# Designing an antibody against the copper chaperone CopZ

The surface this antibody covered was one face of a helix, the cysteine-bearing loop leading into it, and a neighboring stretch rich in lysine. It belongs to CopZ, a small copper chaperone from Enterococcaceae. All structures and binding outcomes here were predicted by computer, not measured.

Target sequence: MKQKIKIDGMSCNHCVAKVEKAVSELDGVDKIKVKLKDAEAKVKFDETKIPLDKVLEVITDLGYDASSI

Starting antibody Fv: VH: QVQLVQSGAEVKKPGSSVKVSCKASGGTFSSDNIHWVRQAPGQGLEWMGIIFPLDDLTYYNQRFKGRVTITADESTSTAYMELSSLRSEDTAVYYCAREPPYDGDRAPMDVWGQGTLVTVSS VL: DIVMTQTPLSLSVTPGQPASISCRSSQSLLDNHGKNHLHWYLQKPGQSPQLLIYEASNRASGVPDRFSGSGSGTDFTLKISRVEAEDVGVYYCMQALEFPETFGQGTKLEIK

Structure prediction before any mutation:
């Protein structure tokens, strides 16, 4: 499943790196690409292993506002 | 005052490797993140990569893919850049530079090391 | 990769006169929060680069107020209101929006 999400609060490439690492380590996530300019990410994941809400929760736990688009 | 002190100049043969160190010194730990930038003689600045030690993450300029390894040793406050399979065009001054703390506005590379000349002589 | 283009590549300035350096990016450097991820560095002869301006318009600590940055999106300018002898060196713009981070070619400023 591919999903676009909005991530507010990222100010630099370090923020991008933190989000990409945390999400990519989740079991069931195949790929994440964050675009700092647009405050967005694209996530490819197996919905049978991990719900989207868990992906959003991990990003929120880093201190950013995450929601599906 | 935070300073980045790099290892000394090196003369290398083509096909060998070089490992440059970058030690943070001063009163407190500085930036968690270290960039590496090089400058060939008479040329501009070229970004090589960055390490985020607390996140165990490294990003590389794809131009150097497979030849550059950036590491850090937290216990010694030292970052390292290793460049393998050296060629004459790798002759350059190699700089480390820190990325400052996360608060507010951010300015990458606000403190730079003194540079390390690596000469690759064929 | 985002390509950064500086003009001019060199300029010669009489002391006390203004100088202006242009930097253009191949993509907008403006993010959704209104920040431009564009920074300026000065490399004085024989020295490491030093930060002058961050996020297009903010002077780094210790940088004289005769230096100012402006612009947004793809077009940025560094201005020196009155050039002094210690301003000699090569000026670089740099983008930190996307990896790899990239520099302009540099602008060499000389006194004449």
């Amino acid at each position: 499943m591919k999903q676009k999400i909005k991530i507010d609060g990222m100010s630099c490439n370090h923020c991008v790196a933190k989000v990409e690492k945390a999400v990519s380590e989740l079991d069931g996530v195949d790929k994440i690409k964050v675009k700092l300019k647009d405050a967005e990410a694209k996530v490819k994941f197996d919905e049978t292993k991990i719900p989207l809400d868990k992906v959003l929760e991990v990003i929120t736990d880093l201190g950013y506002d995450a929601s599906s688009i | 005052q935070v300073q980045l002190v790099q290892s000394g100049a090196e003369v290398k043969k083509p096909g060998s490797s070089v490992k440059v160190s970058c030690k943070a010194s001063g009163g407190t730990f500085s930036s968690d993140n270290i960039h590496w930038v090089r400058q060939a003689p008479g040329q501009g600045l070229e970004w090589m990569g960055i390490i985020f030690p607390l996140d165990d993450l490294t990003y590389y300029n794809q131009r150097f893919k497979g030849r550059v390894t950036i590491t850090a040793d937290e216990s010694t406050s030292t970052a390292y850049m290793e460049l393998s399979s050296l060629r004459s065009e790798d002759t350059a001054v190699y700089y480390c530079a820190r990325e400052p703390p996360y608060d507010g506005d951010r300015a990458p590379m606000d403190v730079w090391g003194q540079g390390t000349l690596v000469t690759v002589s064929s | 990769d985002i390509v950064m283009t500086q003009t001019p590549l060199s300029l010669s300035v009489t002391p006390g006169q203004p100088a202006s350096i242009s930097c253009r990016s191949s993509q907008s450097l403006l993010d959704n929060h209104g920040k431009n991820h564009l920074h300026w560095y000065l490399q004085k002869p024989g020295q490491s680069p030093q930060l002058l301006i961050y996020e297009a318009s903010n002077r780094a600590s210790g940088v004289p107020d005769r230096f100012s940055g402006s612009g947004s999106g793809t077009d940025f300018t560094l201005k020196i209101s009155r050039v002094e002898a210690e301003d000699v060196g090569v000026y670089y713009c740099m983008q930190a929006l996307e990896f790899p981070e990239t520099f302009g070619q540099g602008t060499k400023l000389e006194i004449k």

Residues are numbered sequentially along each chain, not by an antibody scheme. At the start, the heavy-chain CDR-H2 loop lay against the target helix at His14, Ala17, Glu20 and Lys21. The light-chain loops met target Asn13, Leu36 and Lys37.

Trial 1. Heavy-chain Asn33→Leu and Arg106→Ser reduced predicted target engagement relative to the starting design. Asn33 had hydrogen-bonded to target His14, and Arg106 had rested against target Cys12. The variant could not be placed reliably, so its contacts were unknown. Leucine's side chain cannot make that hydrogen bond, but either edit could have been responsible.

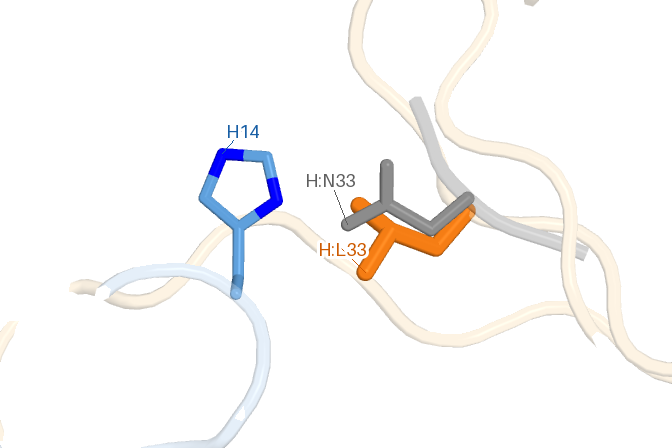
Heavy-chain Asn33→Leu near target His14, with the old side chain gray, the new one orange and the target blue. In every panel, a dashed line is a polar contact in that particular model; the discussion ignores those that don't recur across predictions.

Trial 2. Heavy-chain Asp55→Arg with light-chain Leu30→Phe had a strongly unfavorable effect on predicted binding. Asp55 had hydrogen-bonded to target His14 and made a backbone hydrogen bond with target Lys21, whereas Leu30 only grazed target Lys37. No dependable pose emerged, though a positive arginine would plausibly be repelled by the helix's lysines.

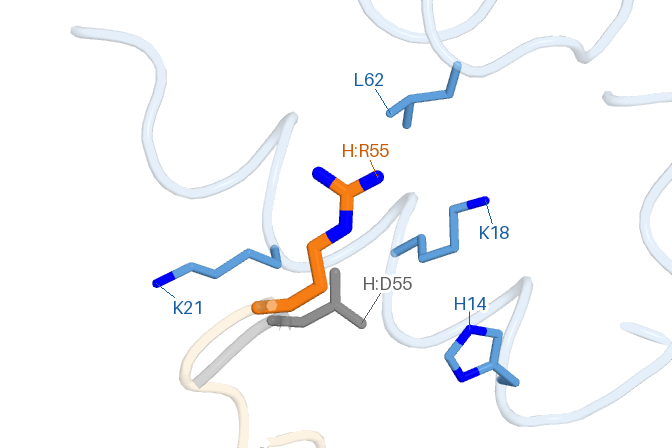
Heavy-chain Asp55→Arg with target His14, Lys18, Lys21 and Leu62.

Trial 3. The variant with heavy-chain Asp55→Pro and light-chain Leu97→Phe was predicted to bind far worse than the best design so far. Its placement was uncertain. Proline lacks the carboxylate that suited target His14 and constrains the backbone, while phenylalanine may have been too bulky where Leu97 had nestled against target Leu36 and Lys37.

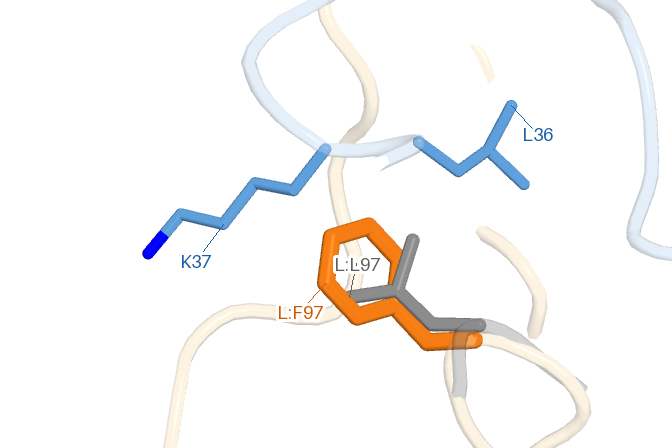
Light-chain Leu97→Phe, overlaid on the earlier pose, beside target Leu36 and Lys37.

Trial 4. Heavy-chain Asn33→Thr and Leu57→Met left computed engagement comparable, and were not kept. Methionine covered target Ala17 and Lys21 as leucine had. Threonine gave up the hydrogen bond to target His14 and only brushed it, which suggested that losing this bond was not enough to explain the first trial.

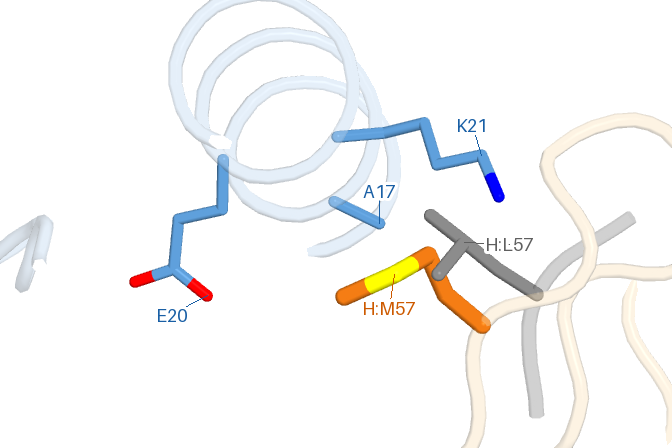
Heavy-chain Leu57→Met with target Ala17, Glu20 and Lys21.

Trial 5. Heavy-chain Arg106→Lys with light-chain Ser28→Gly had essentially no effect on predicted binding, and neither was retained. Lysine lost arginine's contact with target Cys12 and found no lasting partner, while glycine, like serine, just skimmed target Lys37. The arginine's packing therefore seemed to contribute little.

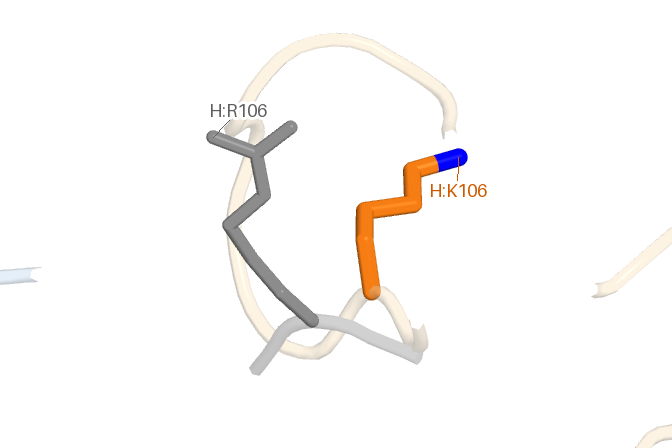
Heavy-chain Arg106→Lys, with the old binder overlaid on the new pose and no target residue near enough to draw.

Trial 6. The heavy-chain Arg106→Glu variant was expected to bind about as well as the best design so far, and was set aside. Glutamate made no consistent contact in place of the one with target Cys12, while light-chain Lys35 gained a hydrogen bond to the backbone of target Ser11. Even a reversal of charge appeared to be tolerated here.

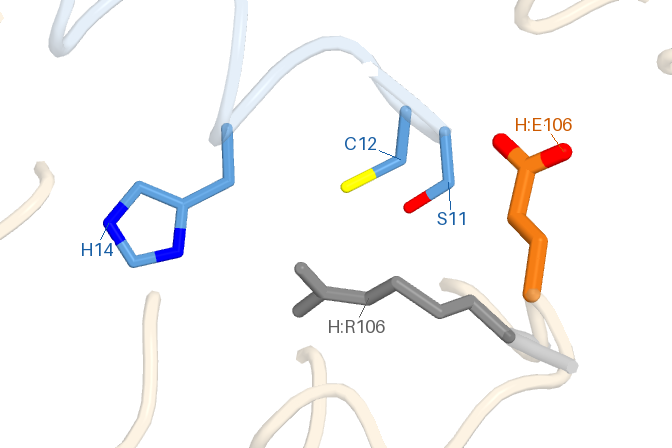
Heavy-chain Arg106→Glu with target Ser11, Cys12 and His14.

Trial 7. Light-chain Leu30→Glu gave comparable modelled engagement and was not adopted. An acid near target Lys37 might have formed a salt bridge, but glutamate made only the same glancing contact as leucine.

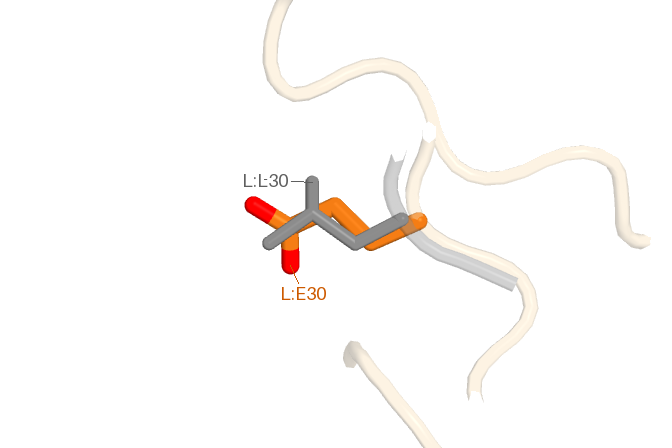
Light-chain Leu30→Glu, with no target residue close enough to show.

Trial 8. Heavy-chain Tyr102→Gln with light-chain Leu97→Gln was unfavorable for predicted binding. Tyr102 had scarcely reached target His14, while Leu97 had lain against target Leu36 and Lys37. A polar amide may suit that leucine and lysine stem less well, but with paired edits and no trustworthy pose, the cause stayed open.

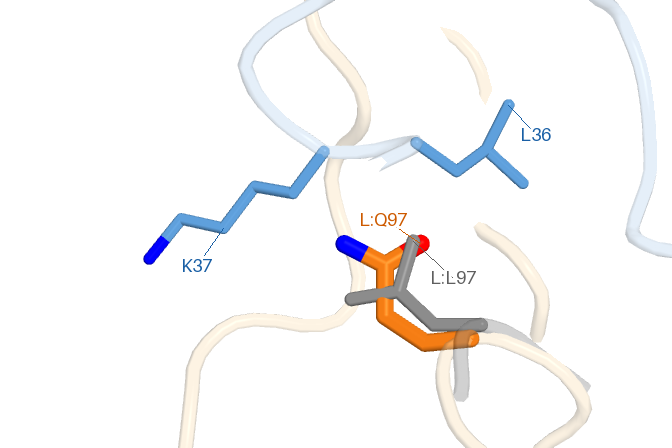
Light-chain Leu97→Gln, overlaid on the earlier pose, with target Leu36 and Lys37.

Trial 9. The variant carrying heavy-chain Phe52→Ser and light-chain Lys35→Gln was predicted to bind far worse than the best design so far. Phe52 had covered target His14 and Ala17, whereas the lysine had only brushed target Ser11. The new contacts could not be established, but replacing a broad ring with serine probably left a gap against the helix.

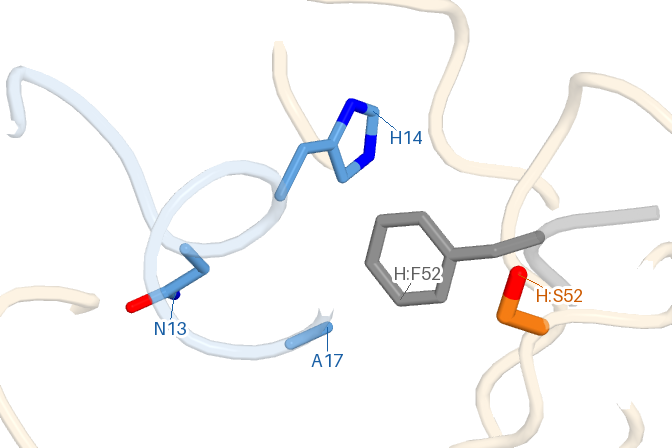
Heavy-chain Phe52→Ser with target Asn13, His14 and Ala17.

Trial 10. Heavy-chain Tyr59→Ser and light-chain Phe99→His reduced computed engagement. Tyr59 had both touched target Ala17 and hydrogen-bonded to target Glu20, and Phe99 had leaned on target Asn13. Serine was probably too short for tyrosine's jobs, and histidine offered a smaller, more polar ring, though no reliable structure confirmed either explanation.

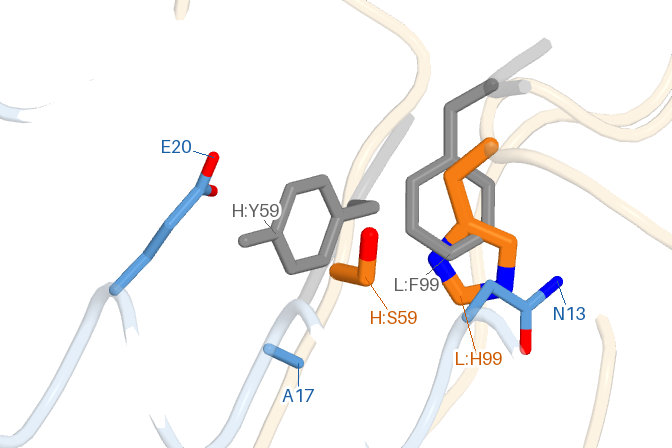
Light-chain Phe99→His and heavy-chain Tyr59→Ser with target Asn13, Ala17 and Glu20.

Trial 11. Heavy-chain Leu57→His with light-chain Asp31→Asn had a strongly unfavorable predicted effect on binding, and left the pose unresolved. Histidine may have fitted poorly where leucine had covered target Ala17 and Lys21. Asp31 had been at the fringe of target Leu36 and Lys37, but losing its charge near a lysine could also have mattered.

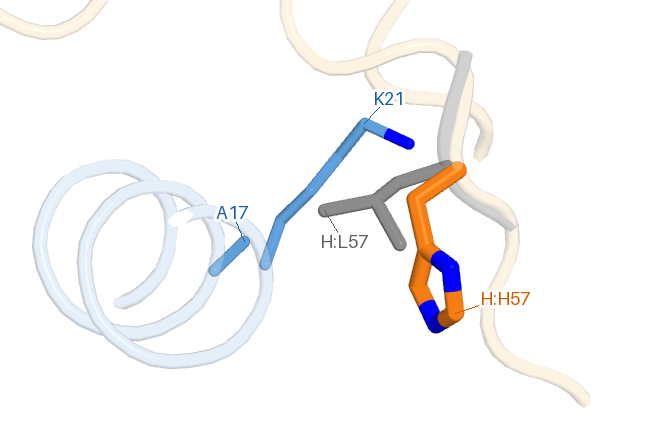
Heavy-chain Leu57→His, overlaid on the earlier pose, with target Ala17 and Lys21.

Trial 12. The heavy-chain Phe52→Tyr variant was predicted to bind better, and replaced the start as the best design so far. Tyrosine kept a ring against target His14 and Ala17. Light-chain Lys35 gained a hydrogen bond to the backbone of target Ser11, while heavy-chain Asp55 lost its backbone bond with target Lys21. The added hydroxyl may suit these polar surroundings, but the contacts did not clearly explain the gain: the same Ser11 bond had appeared in trial 6 without net benefit.

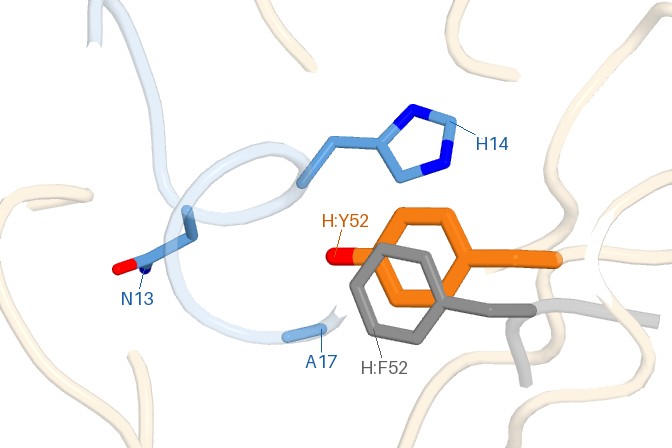
Heavy-chain Phe52→Tyr with target Asn13, His14 and Ala17.

Trial 13. Heavy-chain Asp56→Ser and light-chain Asp31→Thr reduced predicted engagement relative to that new design. Serine lost the backbone hydrogen bond Asp56 had made with target Lys21, while threonine stayed peripheral to target Leu36 and Lys37. Light-chain His33 gained a bond to the backbone of target Met10, but light-chain Asn32 and Lys35 lost theirs to target Lys37 and Ser11, and heavy-chain Asp55 came away from target Lys18. Removing two acids facing a lysine-rich surface may have loosened the fit.

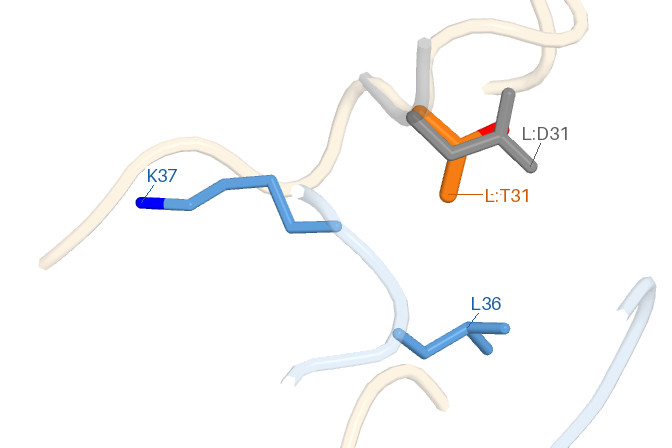
Light-chain Asp31→Thr with target Leu36 and Lys37.

Trial 14. Heavy-chain Leu57→Val and Arg106→Glu had a favorable effect on predicted binding, and both were carried forward. The smaller valine still covered target Ala17 and Lys21 but no longer Lys18. Glutamate lightly touched target Cys12, where arginine had by then lacked a stable contact. Heavy-chain Tyr102 now settled against target Cys12, and light-chain Phe99 against target Val16 and Ala17, suggesting a closer fit. Arg106→Glu alone had been neutral, but in a different background, so valine could not take sole credit.

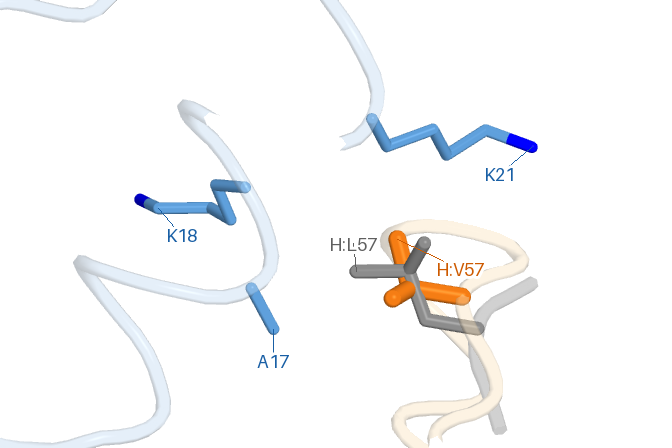
Heavy-chain Leu57→Val with target Ala17, Lys18 and Lys21.

Trial 15. The variant with light-chain Leu97→Val and Glu101→Gln was expected to bind better than the best design so far, and took its place. Both edited residues actually did less: valine gave up packing against target Leu36 and Lys37 for faint contact with Asn13 and Lys37, and glutamine lost glutamate's hydrogen bond to target Asn13. Heavy-chain Glu106 bonded to that asparagine instead, perhaps helped by the removal of a competing acid. Heavy-chain Val57 and Tyr59 gained packing against target Lys18 and Glu20, while heavy-chain Asp55, heavy-chain Tyr102 and light-chain Phe99 lost it at target Lys18, Ser11 and Ala17, respectively.

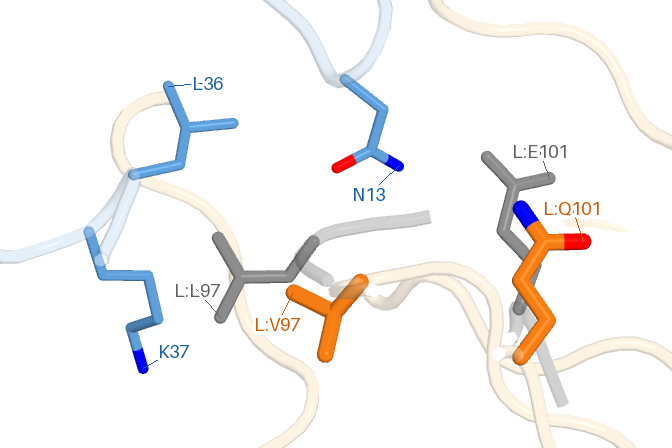
Light-chain Leu97→Val and Glu101→Gln with target Asn13, Leu36 and Lys37.

Trial 16. Heavy-chain Tyr52→Leu with light-chain Ser28→Met sharply reduced modelled engagement, leaving no credible pose. Tyr52 had pressed against target His14, while Ser28 had hardly met target Lys37. Together with the serine variant in trial 9, this suggested that heavy-chain position 52 needed an aromatic ring, although both trials included a second edit.

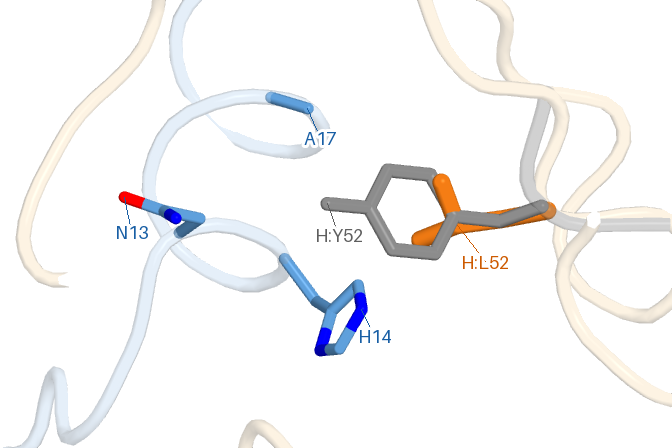
Heavy-chain Tyr52→Leu with target Asn13, His14 and Ala17.

Trial 17. Heavy-chain Asp55→Glu with light-chain Asn32→Asp was unfavorable for predicted binding. Glutamate kept the hydrogen bond to target His14, packed against His14 and Lys18, and added a backbone bond with Lys21. Light-chain residue 32, formerly skirting target Leu36 and Lys37, now formed a salt bridge with target Lys6 and touched Ala39, but sat near the like-charged target Asp8. The pose shifted, bringing new hydrogen bonds to target His14, Lys37 and Ser11. However, heavy-chain Asp56 lost its bond with target Lys21, and heavy-chain Val57 left target Ala17 and Lys18. Repulsion and lost helix packing may have outweighed the additions.

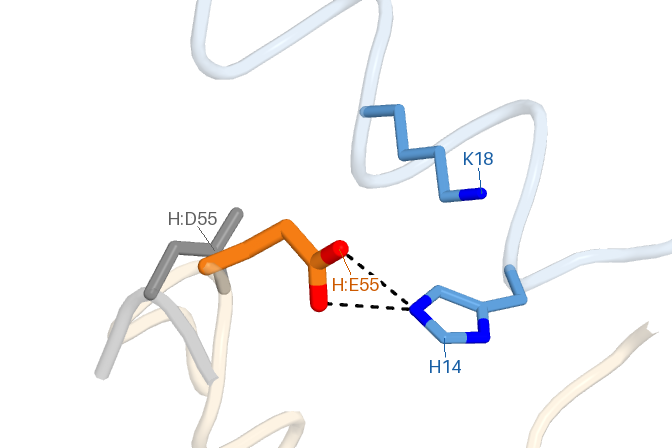
Heavy-chain Asp55→Glu with target His14 and Lys18, the old binder overlaid on the new pose.

The best design overall came from trial 15 and was predicted to bind far better than the start, with a confidently modelled interface. It carried heavy-chain Phe52→Tyr, Leu57→Val and Arg106→Glu, plus light-chain Leu97→Val and Glu101→Gln.

Final sequence: VH: QVQLVQSGAEVKKPGSSVKVSCKASGGTFSSDNIHWVRQAPGQGLEWMGIIYPLDDVTYYNQRFKGRVTITADESTSTAYMELSSLRSEDTAVYYCAREPPYDGDEAPMDVWGQGTLVTVSS VL: DIVMTQTPLSLSVTPGQPASISCRSSQSLLDNHGKNHLHWYLQKPGQSPQLLIYEASNRASGVPDRFSGSGSGTDFTLKISRVEAEDVGVYYCMQAVEFPQTFGQGTKLEIK

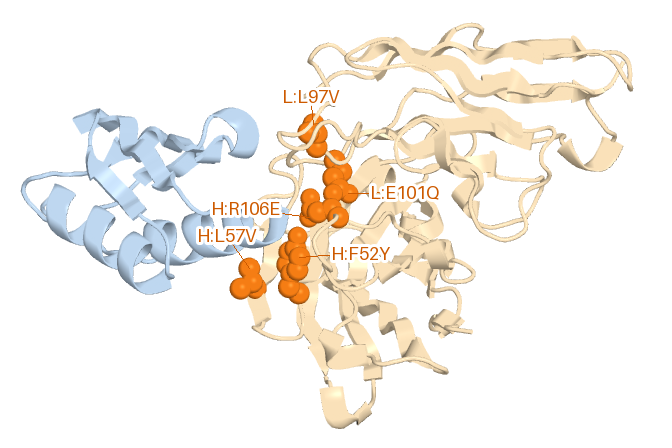
The final complex, with the target pale blue, the binder pale orange and the side chains that differ from the start as orange spheres.

Against the CopZ helix, the predictions favored an aromatic ring, preferably tyrosine, at heavy-chain position 52 and an aspartate at 55, both meeting target His14. They favored a nonpolar, non-aromatic side chain such as valine at heavy-chain 57 over target Ala17, flanked by heavy-chain Asp56 and Tyr59 bonding to target Lys21 and Glu20. Around target Cys12 and Asn13, the preferred arrangement combined the rings of heavy-chain Tyr102 and light-chain Phe99 with hydrogen bonds from heavy-chain Glu106 and light-chain Ala96, alongside a compact valine at light-chain 97 and a neutral glutamine at 101. At the lysine-rich edge, light-chain Glu98 formed a salt bridge with target Lys35, and light-chain Leu30 made a backbone hydrogen bond with target Lys37.

The warnings all came from paired edits, so they are less certain. The predictions disfavored designs that removed the rings at heavy-chain 52 or 59, replaced heavy-chain Asp55, put histidine at heavy-chain 57, put phenylalanine or glutamine at light-chain 97, or stripped away acids facing the target's lysines.